Q: The target is a bacterial excisionase, with this sequence: MNNTDVPIWEKYTLSIEEASRYFRIGEKKLRKLAEENLDSGWVIVNGNRIQIKRKQFEKIIDTLDEI

The starting antibody Fv, heavy chain (HC) and light chain (LC), is: VH: QVQLVQSGAEVKKPGSSVKVSCKASGGTSGNLIISWVRQAPGQGLEWMGWIMAFSGKTNYAQKFQGRVIITADESSNTAYMELNSLKSEDTAVYYCAKDNLYLSPSSFRLQILGSDIWGQGTMVTVSS VL: DIVLTQTPLSLPVSLGDQASISCRSSQSLVDSDGNNLLHWYLQKPGQSPKLLIYKASNRFSGVPDRFSGSGSGTDFTLKISRVEAEDLGVYFCSQSLSMETITFGAGTKLELK

In silico complex, binder last:
Amino acid sequence: MNNTDVPIWEKYTLSIEEASRYFRIGEKKLRKLAEENLDSGWVIVNGNRIQIKRKQFEKIIDTLDEI
Amino acid sequence: QVQLVQSGAEVKKPGSSVKVSCKASGGTSGNLIISWVRQAPGQGLEWMGWIMAFSGKTNYAQKFQGRVIITADESSNTAYMELNSLKSEDTAVYYCAKDNLYLSPSSFRLQILGSDIWGQGTMVTVSS
Amino acid sequence: DIVLTQTPLSLPVSLGDQASISCRSSQSLVDSDGNNLLHWYLQKPGQSPKLLIYKASNRFSGVPDRFSGSGSGTDFTLKISRVEAEDLGVYFCSQSLSMETITFGAGTKLELK
């Protein structure tokens, strides 16, 4: 087994690129959104990388009418 | 539509603590941001703090920092507000309310646009 | 904290009157998008507050069009074109310019003469 077998919809954390594909939000926009909301509970900083907690960000999207 | 149902009225002695519950029902929004607001008899509204229920992230008004603890149990869709070291001036109706979120397109920051769903209120009386 | 000053604190009216309630902020409530983050609530006797207006001028769902909000920056007004009995109660303005500090005005009691 290798880690490439975990589909995006089953991952707990997503890279910006993966989250961009999953949420259909442009990478630049998503990175800026994460950077501006580091303390909002859906963003993890992993070393120099920003990662998105998939399920947590789904809950944020659920409360918004526009993005 | 989500409804917020709060626990019943309480009578407390000075120096004790109270914990009020706020259960979300009639909906399944797992991303509730719940504010707590109190109102002393004959007085105005005073915001105490909020919680993002899914993450447990909280923010407290400076006046209550160190005395208030807001928590949430996502599995039961219930938020809690605990106020410690009660004094007679803490006698009030305590409300929970669901906050509306807005994502700023220019700053990319989340903002609150008021509270559209309110619990029925919980009277807390502090007397010796 | 941002202080909101409401005037008047008590507003006696007859049914059918036009009513006007002021809210002044200690600092500008304009965000980076040009939105005024000032909201209005009505608390009827014995009830929880209800949202009327958000972002200074937007009526919340189900709010009658006799309610209108206006103003920008630091000065805001709620108007009721024809007061009805169901409009009686206490009106609060509230600001949410930052998620970290939410404040309310002291309230304006709309009551019958």

A: All structures and outcomes here are computed predictions, and none reflects a measured affinity.

Q: With each chain numbered sequentially, what does HC p.Asn31Leu/p.Phe108Asp/p.Arg109Lys do?

A: It is predicted to be damaging. In CDR-H3, HC Phe108 lies against target Lys29, Lys32, Leu33 and Glu36, and HC Arg109 against Glu36; HC Asn31 has no steady contact. The variant has no reliable pose. Replacing a broad ring with a charge near Glu36 may hurt, but the mutations cannot be separated.

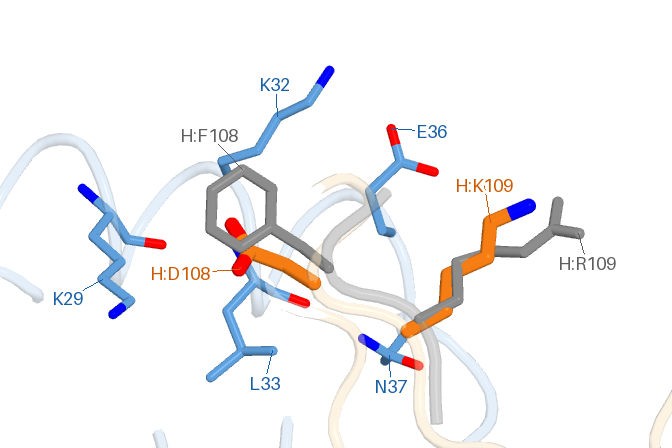
HC p.Phe108Asp/p.Arg109Lys overlaid on the parent's pose near target Lys29, Lys32, Leu33, Glu36 and Asn37, with old side chains gray, new ones orange and target residues blue. Here and below, any dashes link polar atoms that lie close in one sampled model; the discussion ignores those that don't recur across predictions.

Q: And HC p.Arg109His?

A: This too is predicted to be damaging, and the placement becomes uncertain. Histidine is shorter and mostly neutral, so it probably suits the target's acidic Glu36 less well.

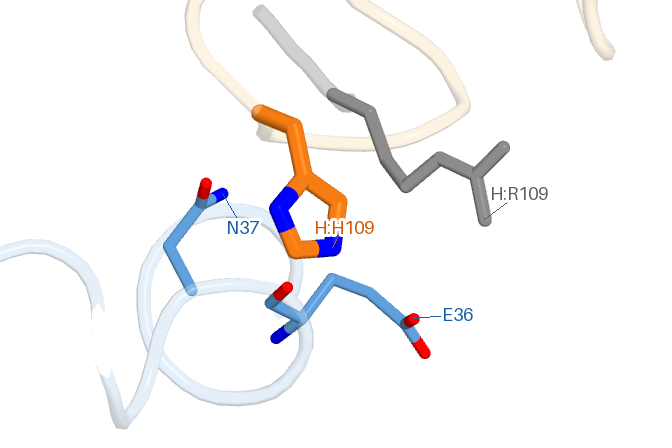
HC p.Arg109His beside target Glu36 and Asn37.

Q: What about HC p.Leu32Val/p.Leu103Ile/p.Leu110Phe?

A: The set is predicted to be advantageous and becomes the parent. HC Val32 in CDR-H1 reaches target Thr63, where leucine had no steady partner. HC Ile103 adds Ile67 to Leu33 and Leu64. HC Phe110 keeps the backbone hydrogen bond to Asn37 and the contact with Ile60, and now packs against Asn37, Ser40 and Trp42. HC Leu101 also meets Leu64. Broader packing plausibly explains the shared gain.

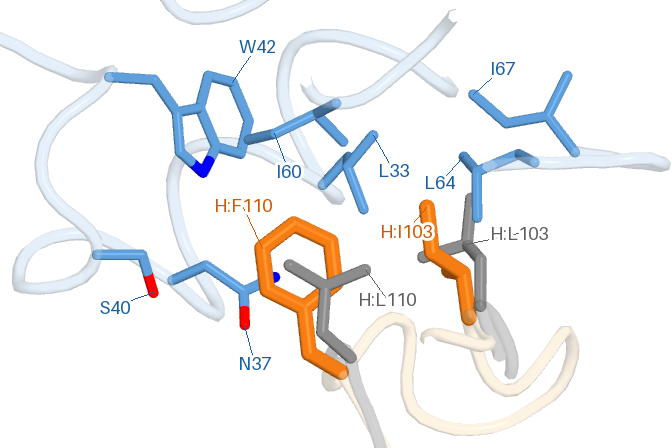
HC p.Leu103Ile/p.Leu110Phe among target Leu33, Asn37, Ser40, Trp42, Ile60, Leu64 and Ile67.

Q: How does HC p.Phe54Thr fare in CDR-H2?

A: It is predicted to be advantageous and is carried forward. The ring rested on target Gln56, Lys59 and Ile60. Threonine keeps Lys59 and hydrogen-bonds to the Ser40 backbone, while HC Val32 and Leu101 gain Ile60 and HC Ser55 gains Ser40. A smaller residue seems to let its neighbours settle in.

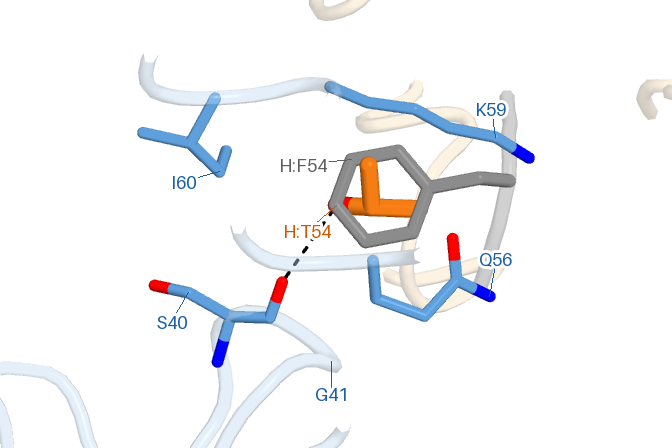
HC p.Phe54Thr with target Ser40, Gly41, Gln56, Lys59 and Ile60.

Q: What comes of HC p.Gly30Pro/p.Val32Thr/p.Phe108Tyr?

A: The trial is predicted to be damaging. HC Pro30 grazes target Asp62 and Thr63, where glycine grazed Thr63, and HC Tyr108 keeps phenylalanine's contacts. HC Thr32 holds Thr63 but loses Ile60, perhaps because its hydroxyl suits that hydrophobic residue poorly. No single mutation can be blamed.

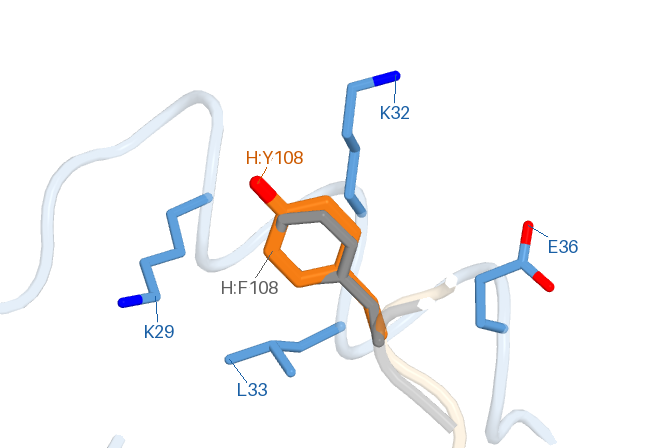
HC p.Phe108Tyr against target Lys29, Lys32, Leu33 and Glu36.

Q: And HC p.Gly30Asn/p.Leu101Val/p.Ile103Val?

A: The prediction is severely damaging, with no dependable pose. In the parent, HC Leu101 covers target Ile60 and Leu64, and HC Ile103 covers Leu33, Leu64 and Ile67. Two shorter side chains may underfill this hydrophobic patch, though losing HC Gly30 could contribute.

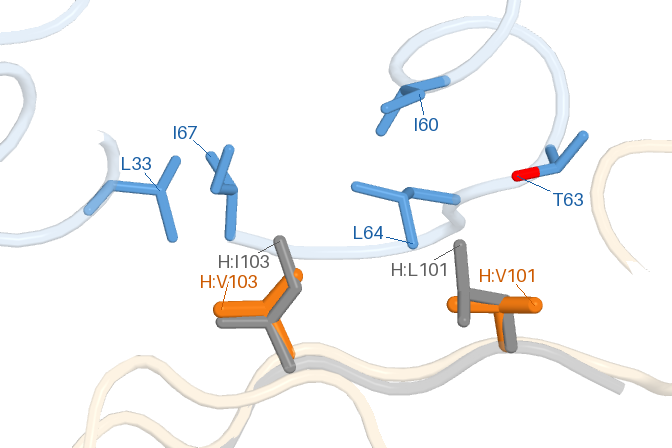
HC p.Leu101Val/p.Ile103Val near target Leu33, Ile60, Thr63, Leu64 and Ile67.

Q: What does HC p.Thr54Trp do?

A: It is predicted to be severely damaging. The hydrogen bond to the target's Ser40 backbone survives, but tryptophan trades Lys59 for Ile60. HC Val32 and Leu101 lose Ile60, and HC Ser55 loses Ser40. Like the earlier phenylalanine, a large ring appears to crowd out its neighbours.

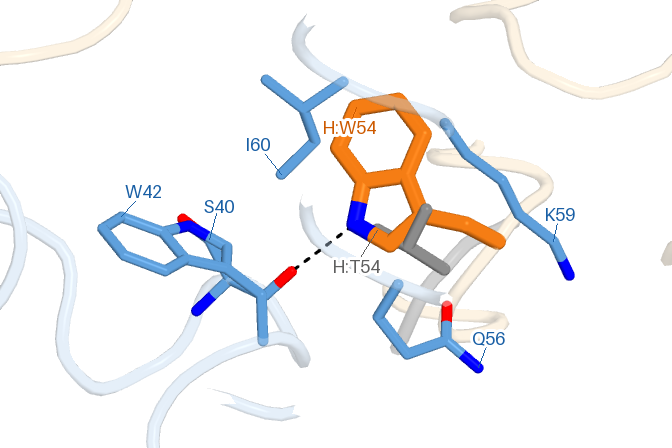
HC p.Thr54Trp among target Ser40, Trp42, Gln56, Lys59 and Ile60.

Q: How about HC p.Val32Ala/p.Thr54Phe/p.Phe110Leu?

A: Together they are predicted to be very damaging, and no convincing pose emerges. The bulky ring returns to HC 54, while the side chains covering target Ile60, Thr63 and Trp42 shrink. Crowding and lost packing may both count.

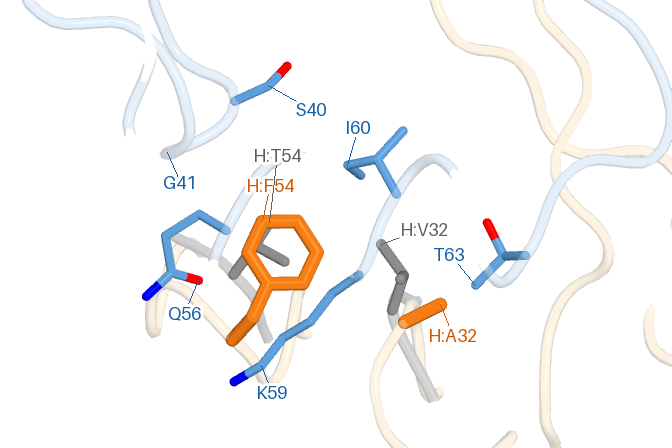
HC p.Val32Ala/p.Thr54Phe near target Ser40, Gln56, Lys59, Ile60 and Thr63.

Q: What happens with HC p.Ile103Leu?

A: This reversion is predicted to be damaging. Leucine still touches target Leu33, Leu64 and Ile67, but HC Leu101 loses Ile60 and Leu64, and HC Phe110 loses its backbone bond to Asn37. Isoleucine's branch close to the backbone may hold CDR-H3 in a better shape.

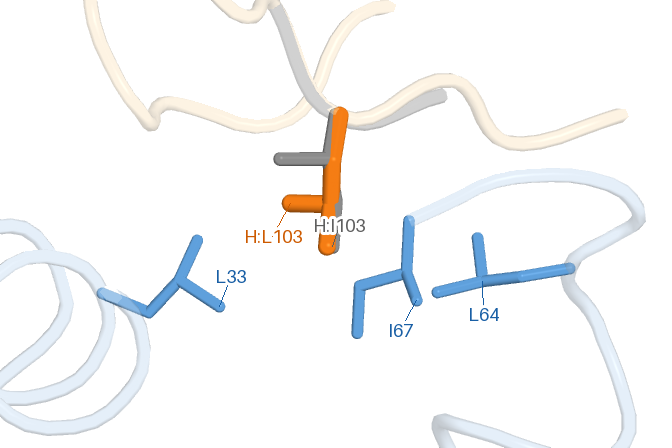
HC p.Ile103Leu against target Leu33, Leu64 and Ile67.

Q: And HC p.Ser55Thr?

A: It is predicted to be damaging. Serine packs against target Ser40; threonine adds Gly41, Gln56 and a hydrogen bond to the Ser40 backbone. However, HC Thr54 loses its own bond there, and HC Leu101 loses Ile60. The extra methyl seems to gain contacts at other residues' expense.

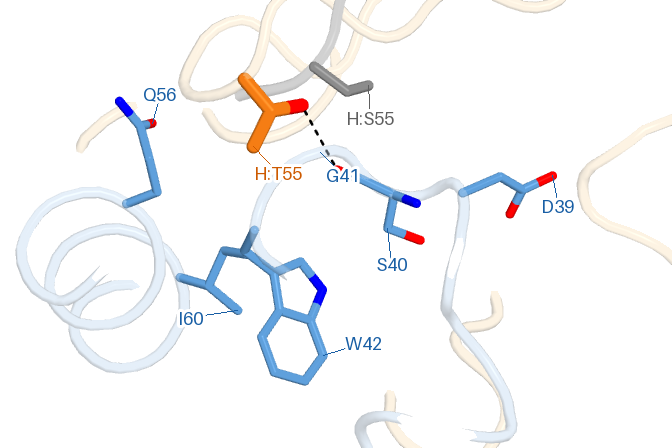
HC p.Ser55Thr near target Ser40, Gly41 and Gln56.

Q: What is the effect of HC p.Leu101Phe?

A: A strongly damaging effect is predicted, leaving the pose unresolved. Leucine fits against target Ile60 and Leu64, where a rigid, wider ring may lack room despite being hydrophobic.

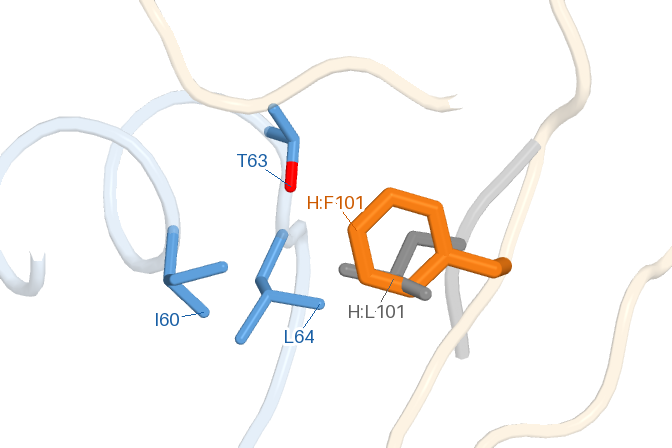
HC p.Leu101Phe overlaid on the parent's pose near target Ile60, Thr63 and Leu64.

Q: What about HC p.Leu113Gly?

A: It is predicted to be advantageous and joins the parent. Neither residue at this CDR-H3 position steadily touches the target, so its contacts do not explain the gain. Glycine might let the loop bend more favorably.

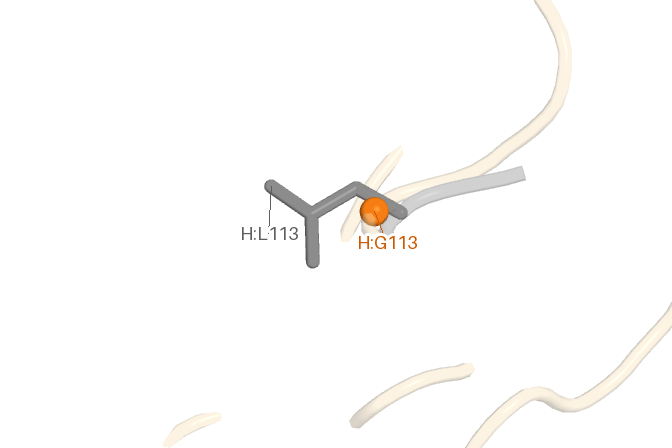
HC p.Leu113Gly, with no target residue close enough to draw.

Q: How does HC p.Gly30Arg/p.Ser55Thr/p.Ser107Gly fare?

A: The combination is predicted to be severely damaging and cannot be placed reliably. In this parent, HC Gly30 makes a backbone hydrogen bond to target Thr63, HC Ser55 meets Ser40, and HC Ser107 brushes Glu36. Arginine may disturb that bond, and HC p.Ser55Thr was already unfavorable alone, but their shares are unknown.

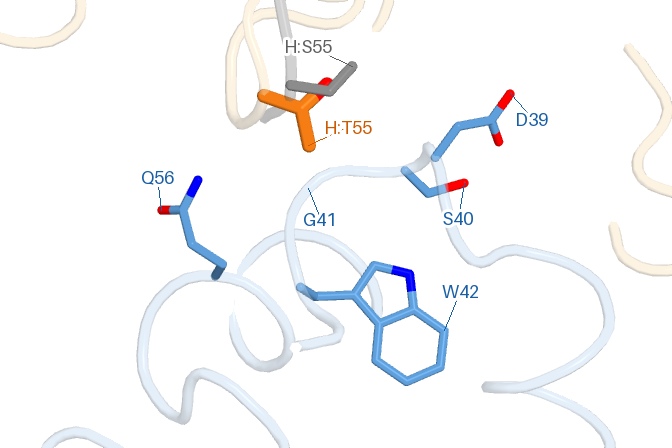
HC p.Ser55Thr overlaid on the parent's pose near target Ser40, Gly41 and Gln56.

Q: And HC p.Phe108Leu?

A: This is predicted to be highly damaging, with no trustworthy pose. The ring spans the target helix at Lys29, Lys32, Leu33 and Glu36, whose charged residues also offer nonpolar stems. Leucine probably covers too little of that surface.

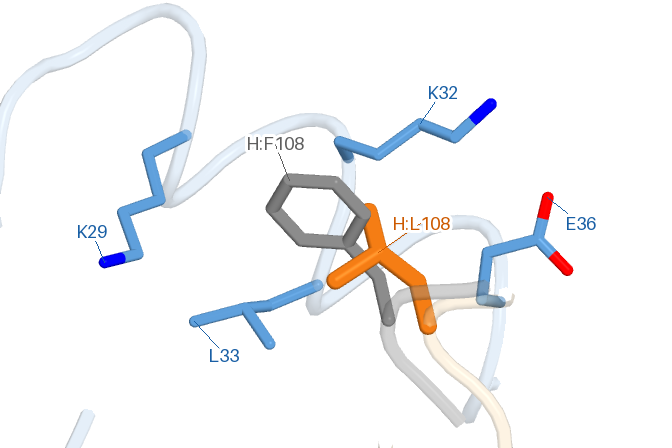
HC p.Phe108Leu overlaid on the parent's pose near target Lys29, Lys32, Leu33 and Glu36.

Q: What does HC p.Tyr102Leu do?

A: It is predicted to be severely damaging, and the pose becomes uncertain. Tyrosine only skims target Leu64, too little to explain this. It may instead support the loop between HC Leu101 and Ile103.

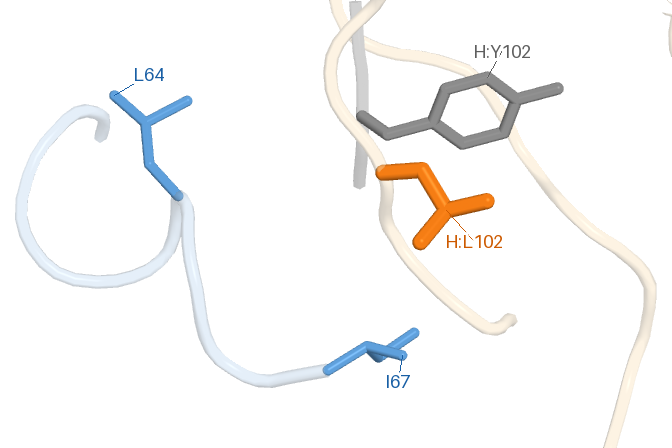
HC p.Tyr102Leu near target Leu64 and Ile67.

Q: What comes of HC p.Ser29Asn/p.Lys98His/p.Phe110Asn?

A: These mutations are predicted to be very damaging, with no settled placement. In the parent, HC Ser29 rests on target Asp62 and HC Lys98 grazes Thr63. Small, polar asparagine is unlikely to replace HC Phe110 against Trp42 and Ile60, though this trial does not isolate it.

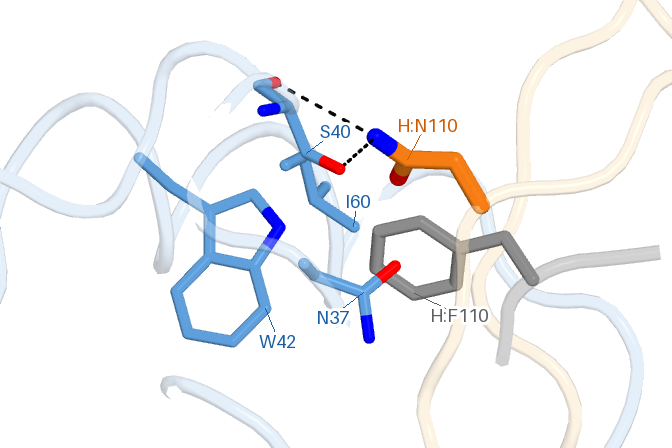
HC p.Phe110Asn among target Asn37, Ser40, Trp42 and Ile60.

Q: And HC p.Ser107Glu?

A: The change is predicted to be severely damaging, again without a reliable pose. Serine lightly touches target Glu36, so repulsion between glutamates is possible, though such a faint contact leaves the cause uncertain.

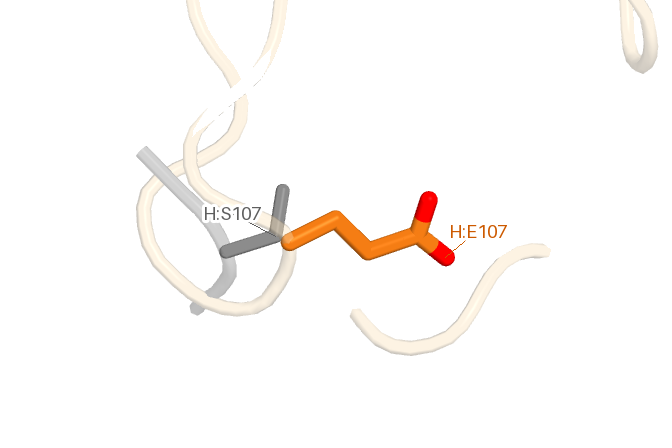
HC p.Ser107Glu overlaid on the parent's pose, with no target residue close enough to draw.

Q: Which design is best overall?

A: The one carrying HC p.Leu32Val/p.Phe54Thr/p.Leu103Ile/p.Leu110Phe/p.Leu113Gly, with LC unchanged. It is predicted to be far better than the start, with moderate confidence in its interface. Its sequence is: VH: QVQLVQSGAEVKKPGSSVKVSCKASGGTSGNVIISWVRQAPGQGLEWMGWIMATSGKTNYAQKFQGRVIITADESSNTAYMELNSLKSEDTAVYYCAKDNLYISPSSFRFQIGGSDIWGQGTMVTVSS VL: DIVLTQTPLSLPVSLGDQASISCRSSQSLVDSDGNNLLHWYLQKPGQSPKLLIYKASNRFSGVPDRFSGSGSGTDFTLKISRVEAEDLGVYFCSQSLSMETITFGAGTKLELK

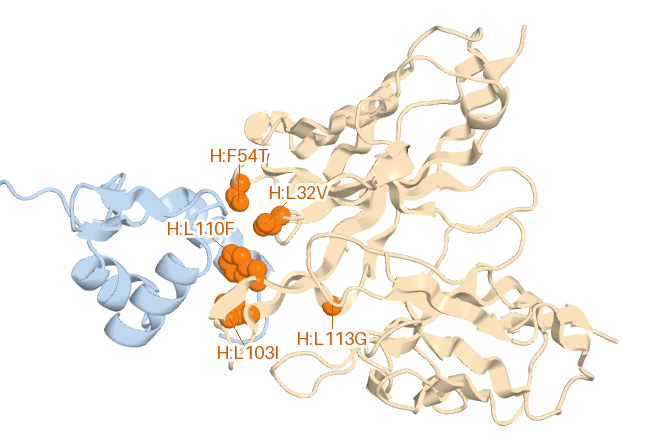
The final complex, with the target pale blue, the binder pale orange and side chains that differ from the start as orange spheres.

Q: What does this target want from a binder?

A: The predictions favor well-fitted hydrophobic side chains, HC Val32, Leu101 and Ile103, across target Leu33, Ile60, Thr63 and Leu64. They favor phenylalanine at HC 108 along the Lys29 to Glu36 helix and at HC 110 against Trp42 and Ile60, both with backbone bonds to Asn37. Val32 and Phe110, however, were only tested alongside other mutations.

Near target Ser40, they favor small polar HC Thr54 and Ser55. In the final model, HC Arg109 and framework Glu74 form salt bridges with target Glu36 and Lys59 respectively. Away from the main contacts, HC Tyr102 and Gly113 are preferred.

The predictions argue against large rings at HC 54 or 101, extra bulk at HC 55, leucine at HC 103 or 108, histidine at HC 109 and glutamate at HC 107, and against gaining one residue's contacts by displacing its neighbours'.